Interviewer: The target is a Vgr related protein from Caulobacteraceae: MTGVERFSVRPLTVGERRLADEVFGEALDCDPVRIWAPALPLLDRAFVPGRLGGRSWIIWPWPGARADFAEAPLRLQGTFVHELVHVWQAQRGVLLPLAKLKAGDAPKAYRYRLDGPGGFAALNIEQQAMAVEHDFLRRRGDEAPFAAELYEAVLPFRRTAPPERRA

The starting nanobody, numbered sequentially, is: EVQLVESGGGLVQPGGSLRLSCAASDYTFSIYSVGWYRQAPGKGREFVAAILSNGATDYADSVKGRFTISRDNSKNTVYLQMNSLRAEDTAVYYCAALGLGRQLKLYWGQGTQVTVSS

In silico complex, binder last:
């Protein structure tokens, strides 16, 4: 039991908004974001379909849904940040299904370079999400594929320091 | 799960036309976004055209104005009309459907050969 009602819809929590502000600064509009937790057998991973009805949707299948991802284990927080990157992309006008079709699903579609021509904007939608997720996790003590200085120079967001860890 | 079968390939002279079909067995095919791709010998697979579930389309620059993607949901089929074919269009053509939920990955057909030669 997740403590989340099946098929519930909710806005971001205060903690989740703080996490988003840390990562994206003002670049992500948190107000229209909604998390839907369907309990459908074929849905087993989170994804962002895009914007619909004036809202920015995250579909998080019920078994994995949390009442507050800001209180979740770090790995799940990383996944949540990954999905927020897709929310940001859709808010900037990216048609996520089209971008996914263009990127393909070969392993190269998920590998990225931060020091390549065109910088962050030249990455495909999944490479962008991977880079931001890796930067988020490294700032909380995990390893990342590239040096901290490169993430700081290349990622387009005005980020803030992570909150102090609780003892 | 979506199973896809491409057809309509063949040998054609430069300047000729072919229409490729991507037929699906899944009655919910209308909710899927679909792409066409091609792979020439010794090269990577490249994007050709896409049609989204809402009907929006996009094309690789190399085929704009010559190729048209369309869909007929009553037949669970997506088409690629290829006009003004050139030798560089020679490739195996694949369709792929974009999965939803647990399988946010592409489901690929087997491919159909297109050869443009004098």
């Amino acid at each position: 039991m997740t403590g989340v009602e099946r098929f519930s819809v909710r806005p971001l929590t205060v903690g989740e908004r703080r996490l988003a502000d840390e990562v994206f600064g003002e670049a992500l509009d948190c107000d229209p974001v909604r998390i839907w937790a369907p309990a459908l057998p074929l849905l087993d991973r989170a994804f962002v379909p895009g914007r619909l009805g004036g809202r920015s949707w995250i579909i998080w299948p019920w078994p994995g849904a949390r009442a507050d991802f800001a209180e979740a284990p770090l790995r799940l927080q990383g996944t949540f940040v990954h999905e927020l990157v897709h929310v940001w992309q859709a808010q900037r006008g990216v048609l996520l299904p089209l971008a996914k079709l263009k990127a393909g699903d070969a392993p190269k579609a998920y590998r990225y370079r931060l020091d390549g021509p065109g910088g962050f904007a030249a990455l495909n939608i999944e490479q962008q999400a991977m880079a931001v997720e890796h930067d988020f996790l490294r700032r909380r003590g995990d390893e990342a594929p590239f040096a901290a200085e490169l993430y700081e120079a290349v990622l387009p967001f005005r980020r803030t320091a992570p909150p102090e860890r609780r003892a | 799960e979506v199973q896809l079968v491409e057809s309509g390939g063949g040998l054609v002279q430069p300047g000729g036309s072919l229409r490729l079909s991507c037929a699906a067995s899944d009655y919910t095919f209308s909710i899927y976004s679909v792409g066409w791709y091609r792979q020439a010998p010794g090269k990577g697979r490249e994007f050709v055209a896409a049609i989204l579930s809402n009907g929006a389309t996009d094309y690789a620059d190399s085929v704009k104005g010559r190729f048209t993607i369309s869909r007929d949901n009553s037949k669970n089929t997506v088409y690629l009309q290829m006009n003004s074919l050139r030798a560089e269009d020679t490739a195996v053509y694949y369709c792929a459907a974009l999965g939803l939920g647990r399988q946010l990955k592409l489901y690929w057909g087997q491919g159909t050969q297109v050869t443009v030669s004098s």

Designer: All structures and binding effects here are computed, not measured.

Interviewer: The first step puts serine in place of the binder's Tyr32, a CDR1 residue with no stable target contact. Beneficial, detrimental or neutral?

Designer: Detrimental, by prediction, so the starting design remains our reference. Serine makes no stable contact either, so contacts don't explain the loss.

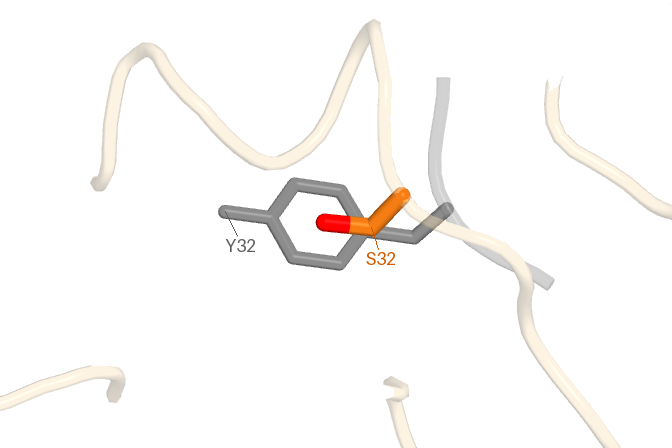
Serine in place of Tyr32, old side chain gray and new orange, with no target residue (blue elsewhere) near enough to draw. Dashes in these pictures mark polar contacts in a single prediction; the discussion ignores those that don't recur across predictions.

Interviewer: Take isoleucine in place of Leu52 in CDR2 and phenylalanine in place of Leu106 in CDR3. The former leucine touches target Leu95, Pro97 and Leu98, the latter target Gly104 and Asp105. Better, worse or equivalent?

Designer: A far better predicted binder, and the new reference. Both positions keep their contacts, the ring also reaches target Lys100 and Leu101, and binder Trp108 settles against target Asp105. Broader nonpolar packing may help, though neither change is isolated.

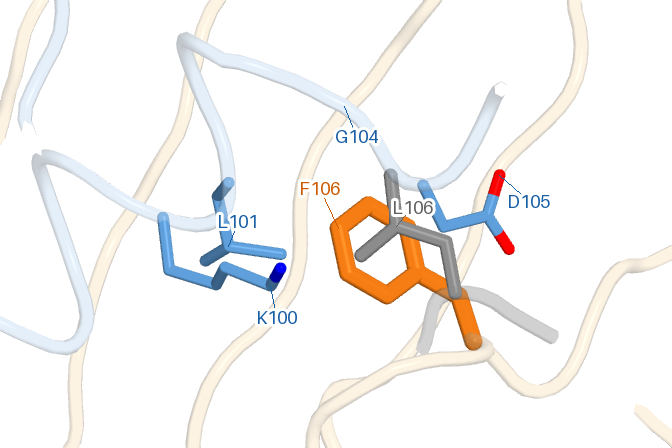
Phenylalanine in place of Leu106, with target Lys100, Leu101, Gly104 and Asp105.

Interviewer: Next come asparagine in place of Gly35 in CDR1 and aspartate in place of Leu98 in CDR3. The glycine grazes target Leu101; the leucine rests on it and on target Pro97. Tighter or looser?

Designer: Much looser, the prediction suggests, with no reliable binding pose. Polar groups probably suit this hydrophobic patch poorly.

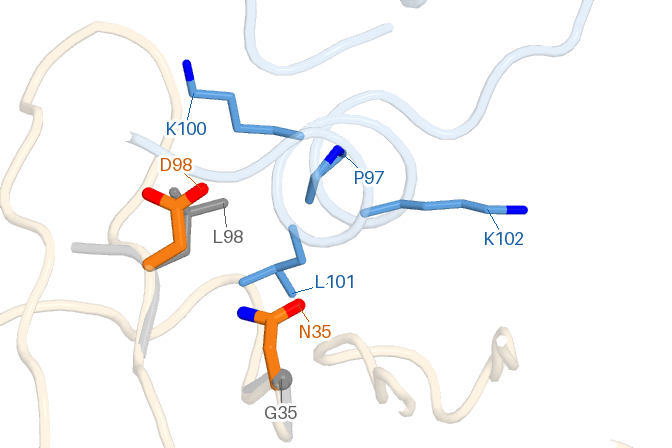
Asparagine and aspartate in place of Gly35 and Leu98, overlaid on the reference pose near target Pro97 and Leu101.

Interviewer: Consider leucine in place of both Asp58 and Phe106, with glutamine in place of Leu100. The CDR2 aspartate forms a salt bridge with target Lys102, the ring contacts target Lys100, Leu101, Gly104 and Asp105, and the CDR3 leucine has no regular partner. Good or bad?

Designer: Very bad for predicted binding. The salt bridge disappears, and position 106 retains only packing against target Gly104 and Asp105. Either loss could matter.

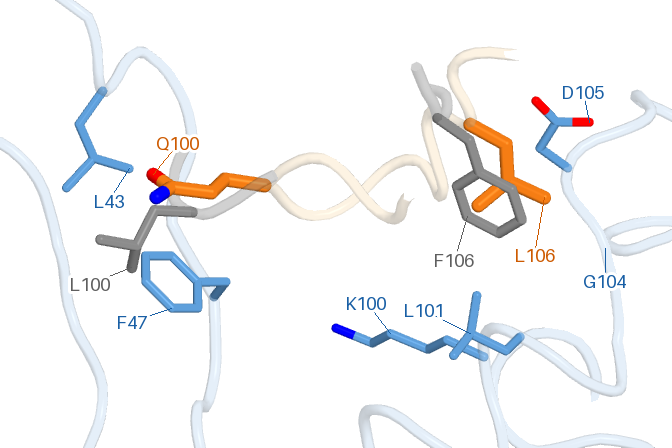
Glutamine and leucine in place of Leu100 and Phe106, with target Phe47, Leu101 and Asp105.

Interviewer: How would you label phenylalanine in place of both Ile51 and Leu100, with isoleucine in place of Thr57? In CDR2, Ile51 skims target Leu101 and Thr57 target Leu98; binder Leu100 is unengaged.

Designer: Strongly detrimental, as modelled. Only position 100 now brushes the target. The pose shifts, and binder Phe47 and Ala50 lose target Leu101, which may explain the drop.

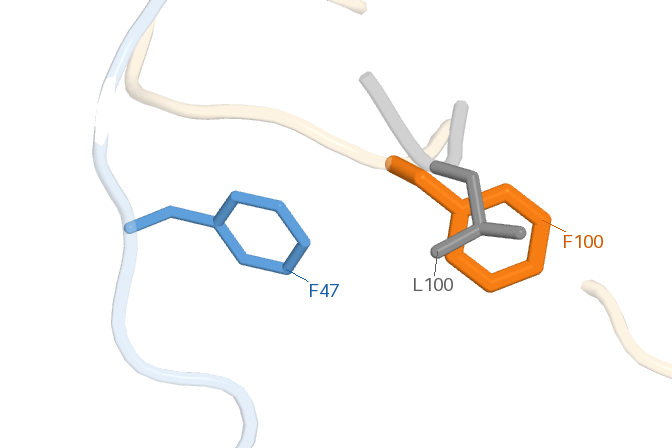
Phenylalanine in place of Leu100, with target Phe47.

Interviewer: Evaluate tyrosine in place of Val34, aspartate in place of Lys105 and asparagine in place of Phe106. The CDR1 valine grazes target Leu101, and both CDR3 residues hydrogen-bond to target Asp105.

Designer: A worse predicted binder. Tyrosine still only grazes, while binder positions 105, 106 and 108 lose hold of target Asp105. Charge repulsion and the missing ring are plausible causes.

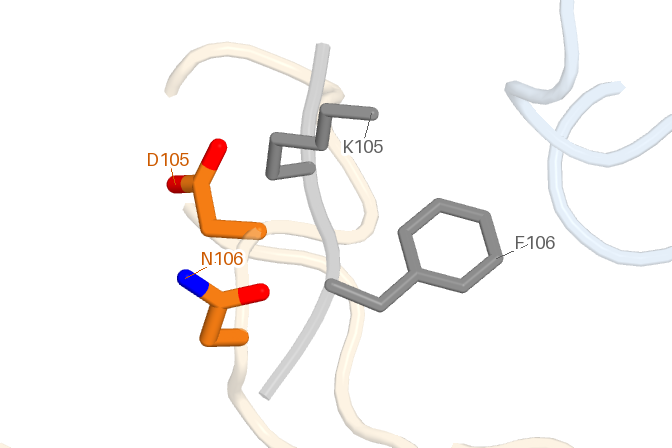
Aspartate and asparagine in place of Lys105 and Phe106, with the reference overlaid on the new pose.

Interviewer: What about isoleucine in place of Gly35, beside target Leu101, and phenylalanine in place of Leu98, against target Pro97 and Leu101? Tighter or looser?

Designer: Far looser is the expectation, and no dependable pose emerges. Polar and hydrophobic pairs both fail here, so space may be limited.

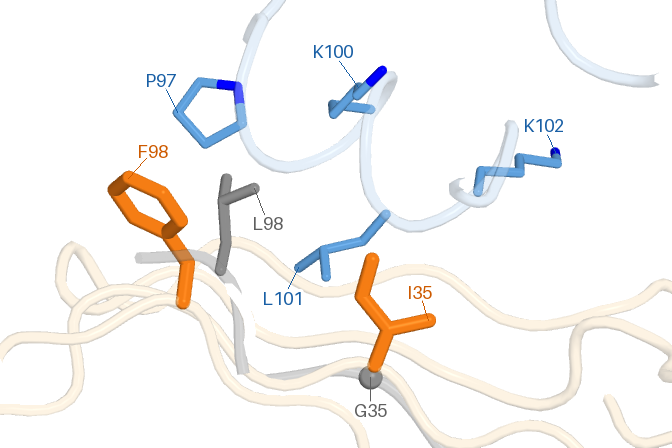
Isoleucine and phenylalanine in place of Gly35 and Leu98, overlaid on the reference pose near target Pro97 and Leu101.

Interviewer: Within CDR3, take arginine in place of the unengaged Leu100, asparagine in place of Leu104, which touches target Arg45 and Tyr110, and proline in place of Lys105, which bonds to target Asp105's backbone. Good or bad?

Designer: Very bad in the prediction, leaving no trustworthy pose. Proline might distort the loop, but its effect can't be separated out.

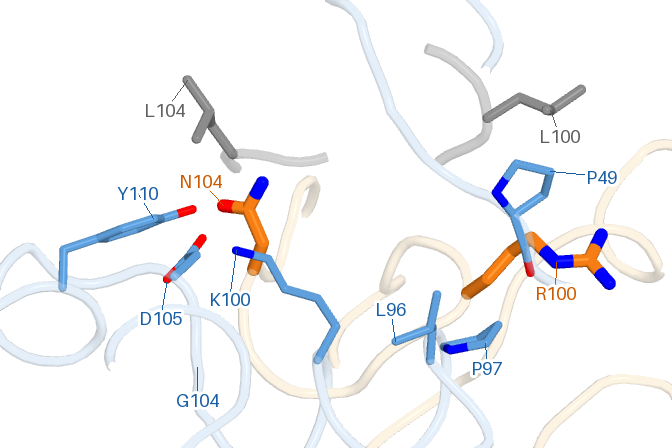
Arginine and asparagine in place of Leu100 and Leu104, overlaid on the reference pose near target Lys100 and Tyr110.

Interviewer: Which label fits tryptophan alone in place of Leu100, which lacks a lasting contact?

Designer: Neutral, as computed, so leucine stays. Tryptophan lies against target Phe47, apparently adding little.

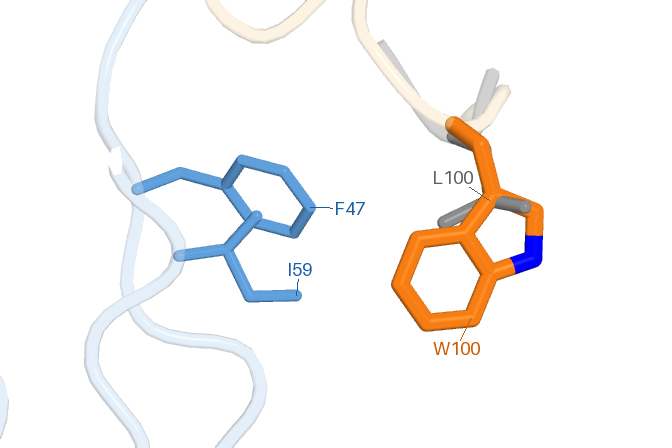
Tryptophan in place of Leu100, with target Phe47 and Ile59.

Interviewer: Evaluate threonine in place of Ser33 and glutamate in place of Gln103. The CDR1 serine skims target Pro97 and Leu101; the CDR3 glutamine rests on target Phe47.

Designer: About equivalent by prediction, so neither is kept. Threonine nestles against target Pro97, Leu98 and Leu101, but glutamate leaves target Phe47 and CDR2 loses some packing. Gains and losses may cancel.

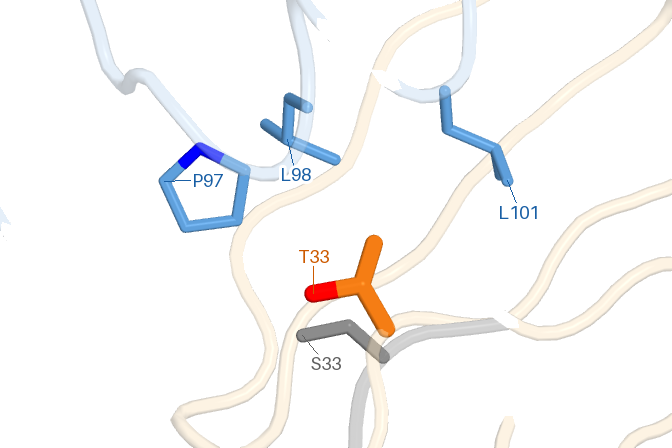
Threonine in place of Ser33, with target Pro97, Leu98 and Leu101.

Interviewer: Now serine in place of the unengaged Tyr32 comes with arginine in place of both Gln103 and Lys105, which contact target Phe47 and Asp105 respectively. Tighter or looser?

Designer: Tighter, as modelled, and this becomes the reference. The arginines only brush target Arg45 and Asp105, but binder framework Tyr37 gains hydrogen bonds to the backbone of target Lys102 and Gly104. The benefit may be indirect, and since serine alone hurts, it probably involves one or both arginines.

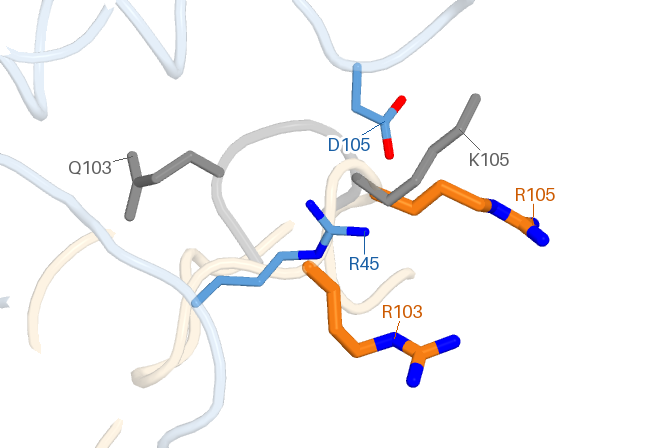
Arginines in place of Gln103 and Lys105, with the earlier binder overlaid on the new pose near target Arg45 and Asp105.

Interviewer: Good or bad: proline in place of Ala50, which sits in CDR2 against target Leu101?

Designer: Very bad for computed binding. Proline touches target Leu98 and Leu101, but binder Tyr37 loses its added bonds. The rigid ring may disturb how this face seats.

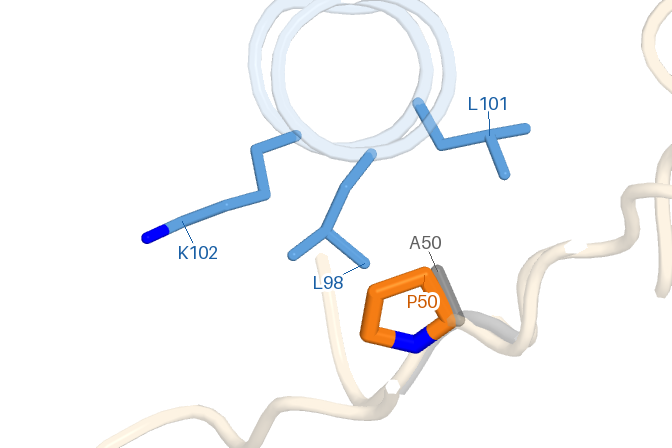
Proline in place of Ala50, with target Leu98, Leu101 and Lys102.

Interviewer: Choose a label for lysine in place of Ala96 and glutamine in place of Arg102, both in CDR3. The alanine lightly touches target Leu101, the arginine target Arg45 through Phe47.

Designer: Strongly detrimental by prediction, without a convincing pose. A long, charged lysine may fit poorly beside target Leu101, though losing arginine could contribute.

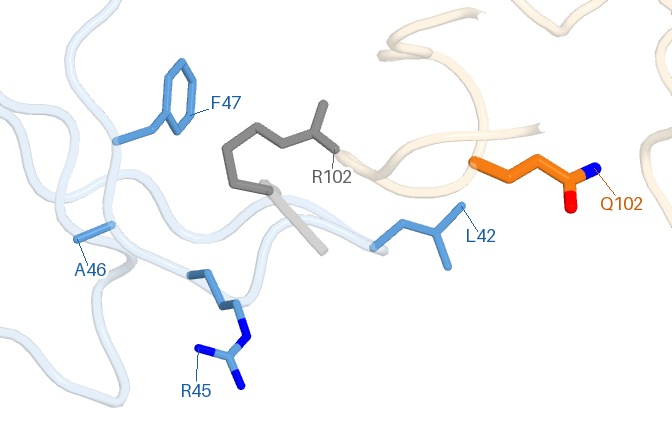
Glutamine in place of Arg102, overlaid on the reference pose near target Leu42, Arg45, Ala46 and Phe47.

Interviewer: Evaluate asparagine alone in place of Leu104, which now skims target Lys100, Asp105 and Tyr110.

Designer: Roughly equivalent, as modelled, so leucine stays. Asparagine leans on target Arg45, suggesting this position needn't be hydrophobic.

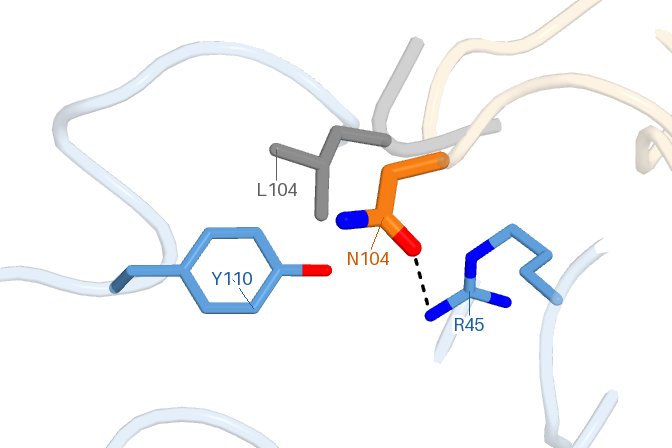
Asparagine in place of Leu104, with target Arg45 and Tyr110.

Interviewer: Does threonine in place of Phe106, which covers target Lys100, Leu101, Gly104 and Asp105, tighten or loosen binding?

Designer: It loosens predicted binding. Threonine holds no stable contact, and binder Tyr37 and Trp108 lose hydrogen bonds. The ring probably steadies its neighbours too.

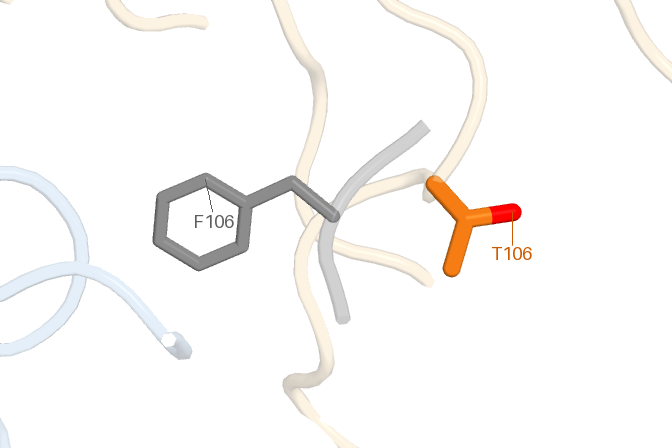
Threonine in place of Phe106, with the reference overlaid on the new pose.

Interviewer: Good or bad: leucine in place of Gly101, a CDR3 residue grazing the target loop from Leu42 to Phe47?

Designer: Good, by prediction, and it becomes the reference. Leucine meets target Leu40, Leu42 and Leu43, while the backbones of binder Arg103 and Leu104 hydrogen-bond to target Asp44. Covering that greasy cluster likely anchors CDR3.

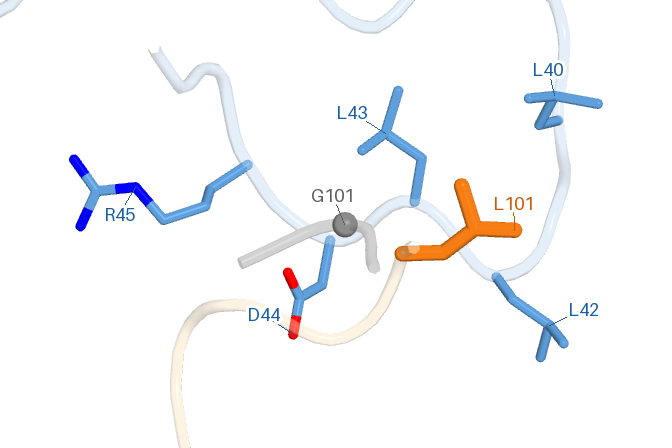
Leucine in place of Gly101, with target Leu40, Leu42, Leu43 and Asp44.

Interviewer: Which label fits isoleucine in place of Arg103 with leucine in place of Phe106? The arginine contacts target Asp44, Arg45 and Phe47, the ring target Lys100, Leu101, Gly104 and Asp105.

Designer: Strongly detrimental, as computed. Isoleucine keeps only target Phe47, leucine only target Asp105, and binder Tyr37 loses its added bonds. Thinner contact at both patches probably explains it.

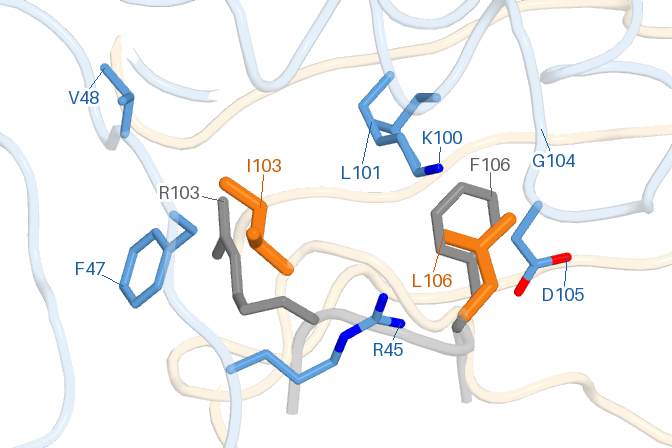
Isoleucine and leucine in place of Arg103 and Phe106, with target Arg45, Phe47, Leu101 and Asp105.

Interviewer: Which design is best overall?

Designer: The one carrying Ser32, Ile52, Leu101, Arg103, Arg105 and Phe106. Its modelled interface is confident, and it is predicted to bind far better than the start: EVQLVESGGGLVQPGGSLRLSCAASDYTFSISSVGWYRQAPGKGREFVAAIISNGATDYADSVKGRFTISRDNSKNTVYLQMNSLRAEDTAVYYCAALGLLRRLRFYWGQGTQVTVSS

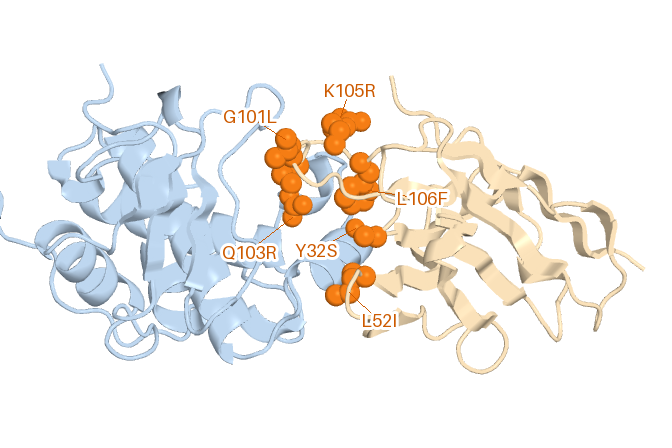
The final complex, target pale blue and binder pale orange, with changed side chains as orange spheres.

Interviewer: What does this target want from a binder?

Designer: The predictions favor hydrophobic cover on two patches. Binder Phe47, Ala50, Ile52, Leu98 and an aromatic ring at 106 surround the target helix around Pro97 to Lys102, while binder Leu101 meets the target's Leu40, Leu42 and Leu43.

Polar contacts border these patches. Binder Tyr37 bonds to the target backbone, binder Asp58 pairs with target Lys102, binder Arg105 and Trp108 hold target Asp105, and the CDR3 backbone engages target Asp44.

In the binder, the predictions tolerate tryptophan at 100 and asparagine at 104, but disfavor proline at 50 and smaller residues at 106. On the weaker evidence of combined changes, they also favor keeping positions 35 and 96 small, leucine at 98 and the negative charge at 58.